# An antibody Fv against Helicobacter holo-[acyl-carrier-protein] synthase

The starting design is an antibody Fv that sits on a largely helical surface of holo-[acyl-carrier-protein] synthase from Helicobacter.

Target sequence: MIEIGIDLVAIARFESFIQKFGEKGLLKFLNPQEITFIKTAQNAAGFWAAKEACSKALKCGISKELGFHDILISKSPKGAPLLTLKDEKMLYFNVSYLSLSISHDSGFAIAAVVANFNN

Starting design: VH: EVQLVESGGGLVQPGRSLRLSCTASGFTFSDHWMSWVRQAPGKGLEWVAEILTKLIDSHTEYAESVKGRFTISRDDSKSIVYLQMNSLRTEDTALYYCTREPDNEGDLDEDLSFAFDVWGKGTTVTVSS VL: DIQMTQSPSSVSASVGDRVTITCRASQSIYKQLNWYQQKPGKAPKLLIYAASNLESGVPSRFSGSGSGTDFTLTISSLQPEDFASYFCQQHWLYPLTFGGGTKVEME

Structure prediction before any mutation:
């Protein structure tokens, strides 16, 4: 079974956020390892959109069931973004794998997440 | 009433260990980042360590002067934050304060506050031969 | 690491005086600068967060300003209870660091 989630956010919102709260503020929705990938507000907006899209693919939204820190973003050796969940959440949602794509244009970041579930 | 109460201070010899405790009451302890800040006699304030919430895997950060020797931890069921201090040195002599950061849950557009908004009275650690 | 340089280290003043304390960060911290008051024998108390926002219950004679690297705490008309030490502190990135403090004492 396959499900998809999508999210679109304004990059300016994250320019504002970072300007107010700095790098420490990113801990509100990013894990410490993920912050190492953030060089611009565009990057942060993309990671936010990715986590929101993931929550939509899992049909729960960001919630007690699935928080921002349960969703893990990394990069492949070639720099492509990768997305997974903490092990206990992969089991809880019966997920076999997640696929992520992020794009930017005209002051917006968009992310799509495809979830594939175990039988 | 929001309150932080430190305990476990005392006089110890260099090289020994000591564990500080900070008991929290009057707020939802598990939602807050917690720190230790110390003040040597007649000196200024020095941040020592911070521990984040379970949502961020109780991530810890340390001042360079204590890294590798001190360990911050928390027990949300008891509303206690700990500071395990190993290999104590005379320069660790200070009044140790437990501190809280505000709960900043919610939307990015909400009014977030990063500060030490609540302080305990402190517990004194003296490291002397 | 971000070094916080606070000046003056002490100031002698009388009740009713305007007192200005400065704090300089070694790199930009935008507005992630807090001010604390510490009276003798007491724990520090948060006065101002994010450079200019008064903490609840703090008198309006206290004000903060600045952005980037240079910050100012002002007491518009010093009161007897304001004789204390004042510390700035950056919350921009770890390690969190404090200024050296400013002691405001009776002339």
């Amino acid at each position: 079974m396959i499900e998809i989630g999508i999210d679109l956010v304004a990059i300016a919102r994250f320019e504002s956020f970072i300007q107010k709260f700095g790098e420490k503020g990113l801990l509100k929705f990013l894990n410490p390892q993920e912050i190492t990938f953030i060089k611009t507000a565009q990057n942060a907006a993309g990671f936010w959109a990715a986590k929101e899209a993931c929550s939509k693919a899992l049909k729960c939204g960001i919630s007690k069931e699935l928080g921002f820190h349960d969703i893990l973003i990394s990069k492949s050796p070639k720099g492509a973004p990768l997305l997974t969940l903490k092990d206990e959440k992969m089991l809880y949602f019966n997920v076999s794998y997640l696929s992520l794509s992020i794009s930017h244009d005209s002051g917006f970041a968009i992310a799509a997440v495809v979830a594939n579930f175990n039988n | 009433e929001v309150q932080l109460v430190e305990s476990g201070g005392g006089l110890v010899q260099p090289g020994r260990s000591l564990r500080l405790s900070c008991t929290a009451s009057g707020f939802t302890f598990s939602d807050h980042w917690m720190s230790w800040v110390r003040q040597a006699p007649g000196k200024g304030l020095e941040w020592v360590a911070e521990i984040l919430t379970k949502l961020i895997d109780s991530h810890t950060e340390y001042a360079e002067s204590v890294k590798g020797r001190f360990t911050i931890s928390r027990d949300d069921s008891k509303s206690i934050v700990y500071l395990q201090m190993n290999s104590l040195r005379t320069e660790d002599t200070a009044l140790y304060y437990c501190t809280r950061e505000p709960d900043n849950e919610g939307d990015l557009d909400e009014d977030l506050s990063f500060a030490f908004d609540v302080w305990g009275k402190g517990t004194t650690v003296t490291v002397s031969s | 690491d971000i070094q916080m340089t606070q000046s003056p280290s002490s100031v002698s003043a009388s009740v009713g005086d305007r007192v200005t304390i400065t704090c300089r960060a070694s790199q930009s911290i935008y507005k992630q600068l807090n001010w604390y008051q510490q009276k003798p024998g007491k724990a520090p108390k948060l006065l101002i967060y994010a450079a200019s926002n008064l903490e609840s219950g703090v008198p309006s004679r206290f004000s903060g300003s600045g952005s980037g690297t240079d910050f100012t705490l002002t007491i518009s008309s010093l009161q007897p209870e304001d004789f204390a030490s004042y510390f700035c502190q950056q919350h921009w990135l770890y390690p969190l660091t404090f200024g050296g403090g400013t002691k405001v004492e009776m002339e």

Numbering runs sequentially along each chain. Antibody residues are labelled heavy or light, and all others belong to the target.

Target K24 lies at the centre of the interface, forming salt bridges with heavy E50 and E101 and a hydrogen bond with light H91. Around it, CDR-H3 covers a hydrophobic patch that includes target F14, F17 and W48, CDR-H2 reaches P32, H69 and K86, and the light chain follows the stretch from Q19 to K24.

Computation, not experiment, underlies every structure and every effect on binding described here. Each mutant is built on the current lead, initially the starting design, and compared with it.

## Light Y30W

Light Y30, in CDR-L1, rests against target Q19 and K20. For the Y30W variant, predicted affinity stays about level. Tryptophan touches the same residues, suggesting that either aromatic ring serves here. The tyrosine stays.

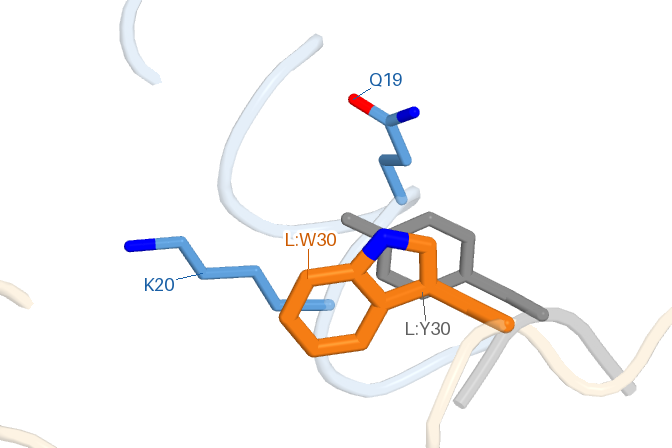
Light Y30W beside target Q19 and K20, with the old side chain gray, the new one orange and target residues blue. These views use one predicted model apiece and draw its polar contacts as dashes; some don't hold up in repeat predictions, and the text doesn't count them.

## Heavy L55D

Heavy L55, in CDR-H2, only grazes target H69 and K86. With aspartate in its place, affinity is expected to increase, and this mutant becomes the current lead. The new side chain makes equally little contact, so the gain has no clear structural explanation. A negative charge may simply suit the neighbourhood of target K86.

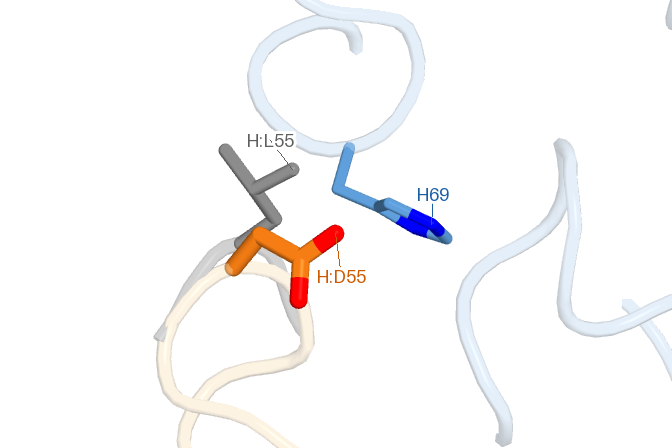
Heavy L55D with target H69.

## Light H91Y

Light H91, in CDR-L3, lies against target K24 and hydrogen-bonds to it. In the H91Y mutant, modelled binding is diminished, and the swap is dropped. Tyrosine hardly reaches the lysine, and heavy F114 loses its contact with that residue too. The larger ring may fit poorly in this crowded region.

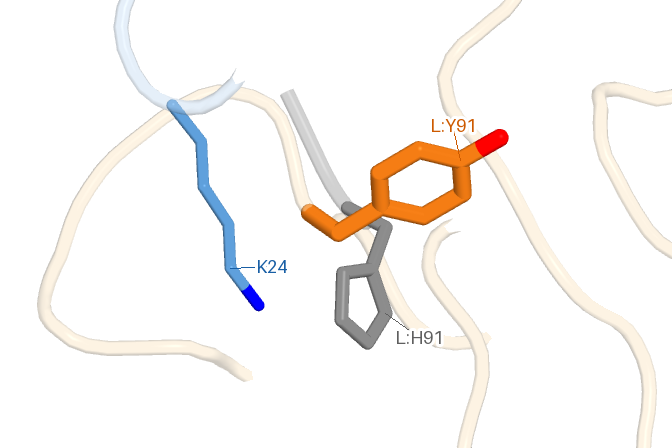
Light H91Y with target K24.

## Heavy E50V

Heavy E50, in CDR-H2, forms a salt bridge with target K24. What E50V is predicted to do is leave binding much as it was, so the current lead stands. Valine makes no lasting target contact, and the bridge from heavy E101 also disappears. These ion pairs may contribute little overall, perhaps because burying charges costs favourable interactions with water.

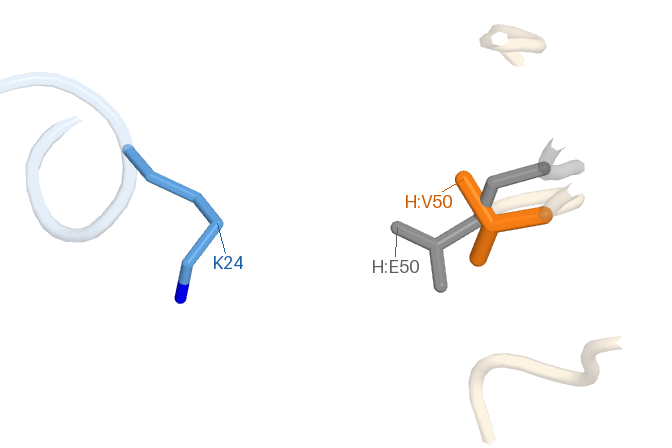
Heavy E50V with target K24.

## Heavy I56S/light Y30N

In the current lead, heavy I56 in CDR-H2 touches target P32 and H69, while light Y30 leans on K20. For the I56S/Y30N variant, predicted affinity falls, and neither swap is kept.

The serine hydrogen-bonds to target H69, and the asparagine to the backbone of Q19 while touching Q19 and K20. Heavy D111 also gains a salt bridge with target K20. These polar contacts may not repay the loss of larger, more hydrophobic side chains, though the effects of the two swaps cannot be separated.

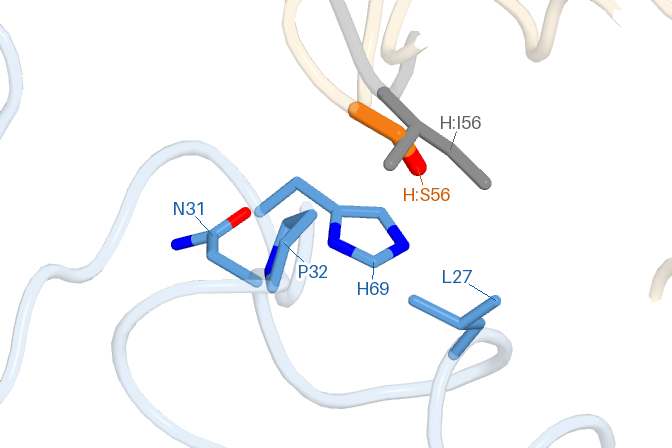
Heavy I56S with target L27, N31, P32 and H69.

## Heavy E101W

Heavy E101, in CDR-H3, pairs with the charge of target K24. With tryptophan here, affinity is expected to decrease sharply, so glutamate stays. The indole lies against the lysine, but light H91 loses its hydrogen bond and light Y30 loses contact with target K20. Heavy E50V removes this same salt bridge at no evident cost, so the bulk of tryptophan is probably much of the problem.

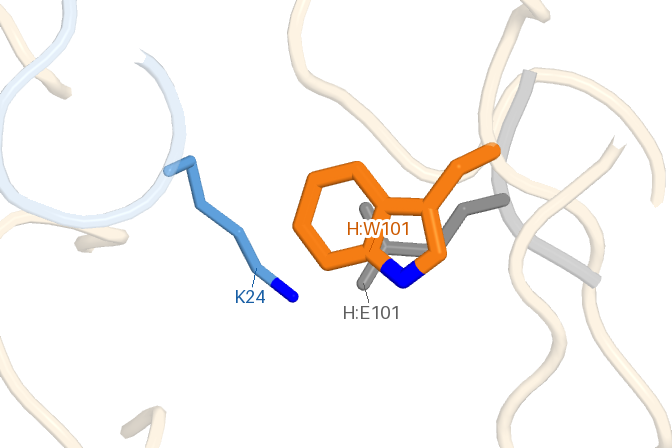
Heavy E101W with target K24.

## Light H91M

Light H91 still touches and hydrogen-bonds to target K24. In the H91M mutant, computed binding is enhanced, making it the current lead. Methionine only brushes the lysine, while light Q32 gains contact with target F21 and light W92 a hydrogen bond to the Q19 backbone.

Both methionine and tyrosine give up the histidine's hydrogen bond, so that loss cannot explain their opposite outcomes. A flexible side chain may let the neighbouring loops settle where a large, rigid ring does not.

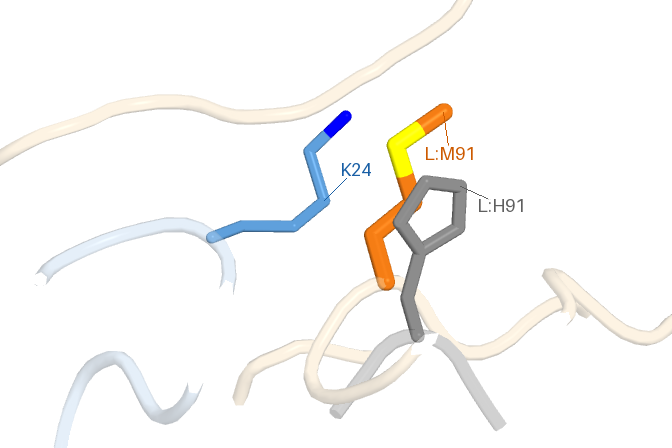
Light H91M with target K24.

## Light Y30L

Light Y30 lies against target K20. What Y30L does, in the prediction, is greatly reduce binding, and it is set aside. Leucine touches target Q19 instead, and the hydrogen bonds from light W92 to Q19 and from light Y94 to E23 vanish. Taken with the tryptophan and asparagine mutants, this suggests that a broad aromatic face helps position the light chain.

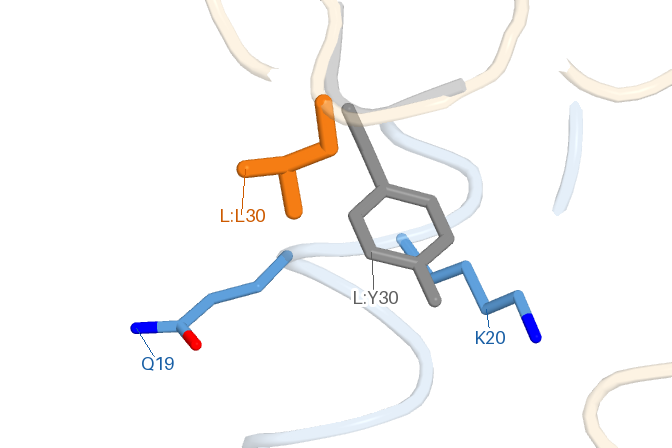
Light Y30L with target Q19 and K20.

## Light Q32E

Light Q32, in CDR-L1, hydrogen-bonds to the backbone of target K20 and touches F21. For the Q32E variant, predicted affinity falls steeply, so glutamine is retained. Glutamate keeps the contact with target F21 but loses the hydrogen bond. The likely reason is that an amide can donate a hydrogen bond to a backbone carbonyl, whereas a carboxylate of similar shape cannot.

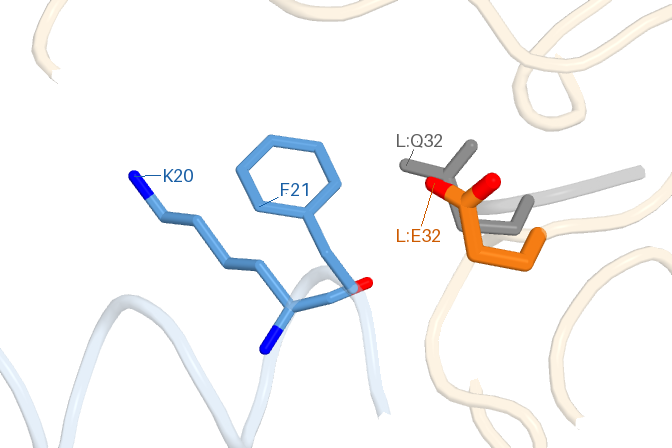
Light Q32E with target K20 and F21.

## Heavy F114Y

Heavy F114, in CDR-H3, nestles among target F21, K24 and G25. With tyrosine here, affinity is expected to decrease, and the current lead is unchanged. Of those contacts, only the one with target K24 survives, although new hydrogen bonds form elsewhere. The added hydroxyl probably does not fit this close, largely nonpolar space.

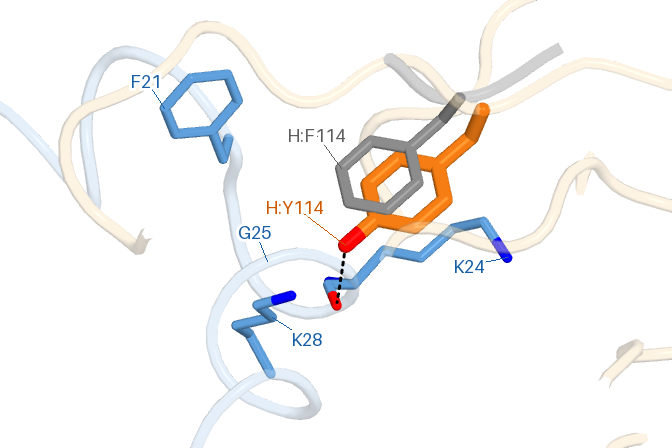
Heavy F114Y with target F21, K24, G25 and K28.

## Heavy H59Y

Heavy H59, in CDR-H2, sits against target P32. In the H59Y mutant, modelled binding is roughly preserved. Tyrosine meets the same proline, which seems to accept either flat ring. The swap is not carried forward.

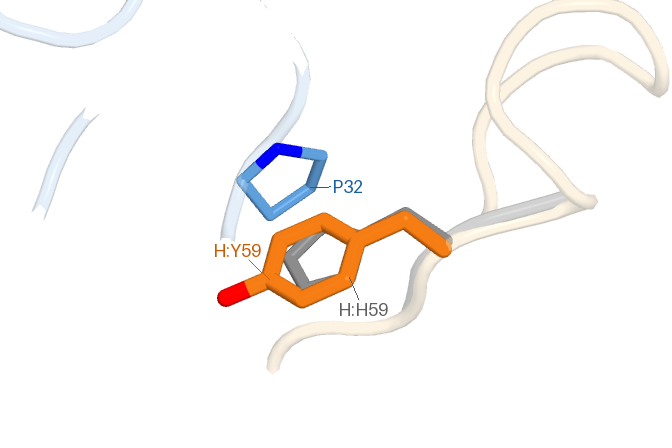
Heavy H59Y with target P32.

## Heavy L108W

Heavy L108, in CDR-H3, contacts target R13, F14, F17 and W48. The predicted effect of L108W is to leave binding about where it was, so leucine stays. Tryptophan keeps target F17 and W48 but exchanges R13 and F14 for F29 and F68. Covering one part of the patch at the expense of another appears to be an even trade.

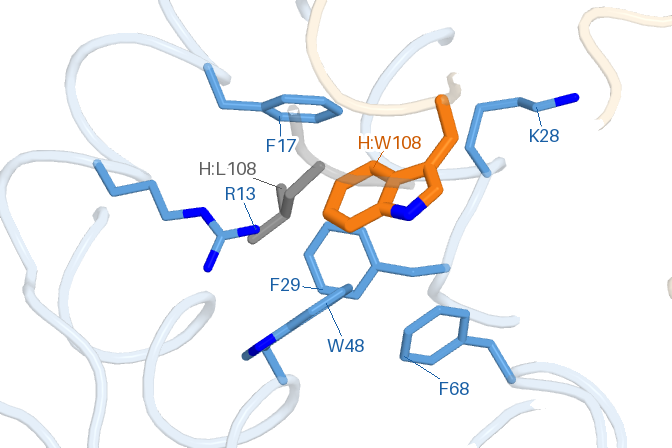
Heavy L108W with target R13, F17, K28, F29, W48 and F68, the old binder overlaid on the new pose.

## Light L93R

Light L93, in CDR-L3, rests on target E23. For the L93R variant, predicted affinity rises, and it becomes the current lead. Arginine makes only glancing contact with target E23 and K24, while light W92 gains a backbone-to-backbone hydrogen bond with K24. A positive charge near the target's glutamate may help, as may a better-seated loop, but the arginine shows no salt bridge.

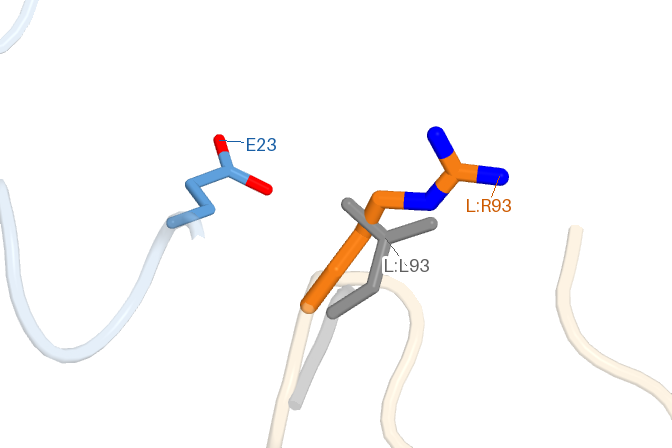
Light L93R with target E23.

## Light W92Y

Light W92, in CDR-L3, covers target F21 and G22 and hydrogen-bonds to the Q19 backbone, while its main chain pairs with those of E23 and K24. With tyrosine in its place, affinity is expected to decrease, so tryptophan remains. Tyrosine keeps most of these contacts and adds a hydrogen bond to the target I18 backbone, but loses the one with K24. The indole may hold the loop in better register.

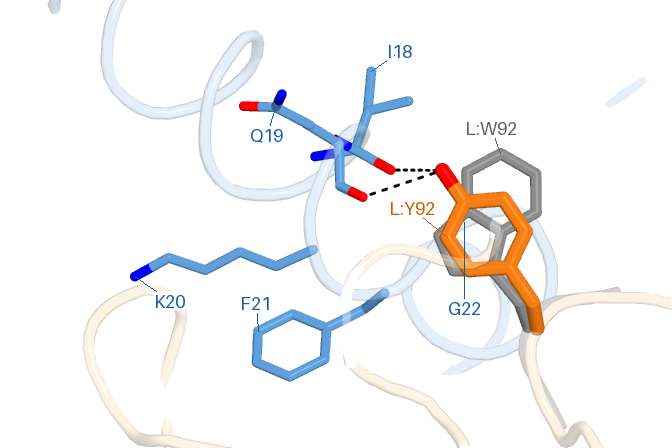
Light W92Y with target I18, Q19, K20, F21 and G22.

## Heavy G106L/E110G

In CDR-H3, heavy G106 has no consistent target contact, and heavy E110 just skims target F21. In the G106L/E110G mutant, computed binding is enhanced, and both swaps join the current lead.

The new leucine settles against target F17, K28, W48 and F68, and heavy L108 regains contact with R13 and F14. The new glycine remains at the fringe of target F21. Fuller coverage of the hydrophobic patch is a plausible cause, but removing a charge or freeing the loop could also matter, and neither swap is tested alone.

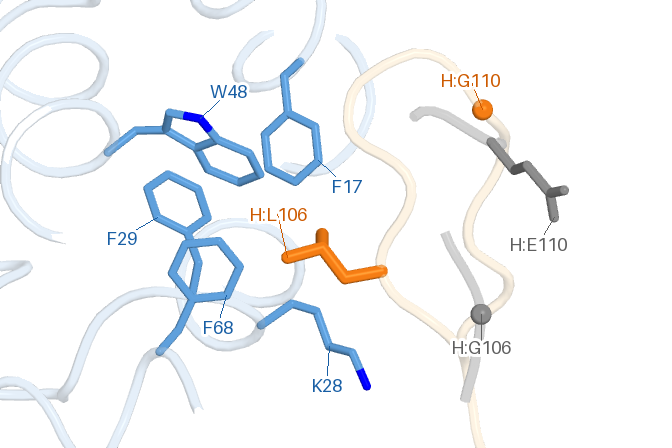
Heavy G106L/E110G with target F17, K28, F29, W48 and F68, the old binder overlaid on the new pose.

## Light W92Y with the altered CDR-H3

Light W92 keeps its contacts with target Q19 and F21 through K24 in the current lead. What W92Y is predicted to do here is reduce binding, and it is again dropped. Tyrosine hydrogen-bonds to the target I18 backbone, but the bonds to Q19 and K24 are absent. Losing the main-chain bond to target K24 in both backgrounds supports the idea that tryptophan positions this loop.

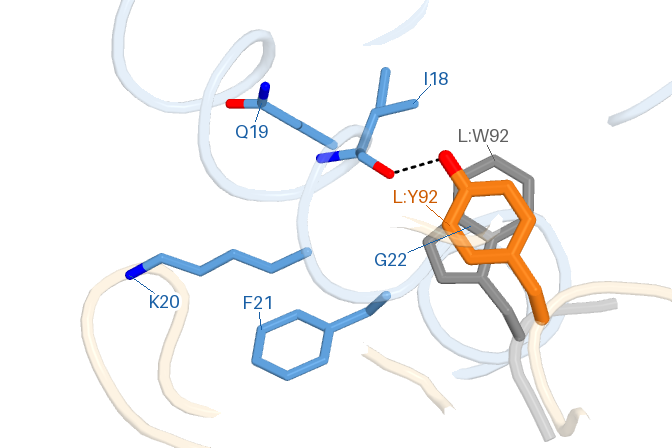
Light W92Y beside target residues I18 through G22.

## The resulting design

The best design carries heavy L55D/G106L/E110G and light H91M/L93R. Its predicted binding is far better than that of the starting design, and its interface is modelled with confidence.

Final sequence: VH: EVQLVESGGGLVQPGRSLRLSCTASGFTFSDHWMSWVRQAPGKGLEWVAEILTKDIDSHTEYAESVKGRFTISRDDSKSIVYLQMNSLRTEDTALYYCTREPDNELDLDGDLSFAFDVWGKGTTVTVSS VL: DIQMTQSPSSVSASVGDRVTITCRASQSIYKQLNWYQQKPGKAPKLLIYAASNLESGVPSRFSGSGSGTDFTLTISSLQPEDFASYFCQQMWRYPLTFGGGTKVEME

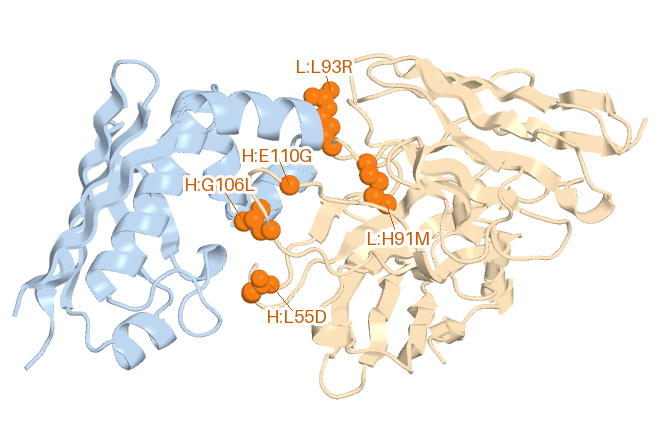
The whole final complex, with the target pale blue, the binder pale orange and side chains that differ from the start as orange spheres.

## What this target wants from a binder

Along target Q19 to G25, the predictions favor aromatic packing and well-placed hydrogen bonds to the backbone. That means an aromatic ring at light 30, a donor such as glutamine at light 32, tryptophan at light 92 and phenylalanine at heavy 114. Even conservative swaps here can weaken predicted binding.

Near target K24, fit appears to matter more than any particular polar contact. The predictions favor methionine at light 91 and disfavor added bulk such as tyrosine there or tryptophan at heavy 101, while tolerating valine at heavy 50.

Over target F17, W48 and F68, they favor hydrophobic coverage from leucine at heavy 106, tested only alongside glycine at heavy 110, and from leucine or tryptophan at heavy 108. At the edges, they favor complementary charges, with aspartate at heavy 55 near target K86 and arginine at light 93 near target E23. They argue against shrinking the side chains at heavy 56 and light 30 together for the sake of extra hydrogen bonds.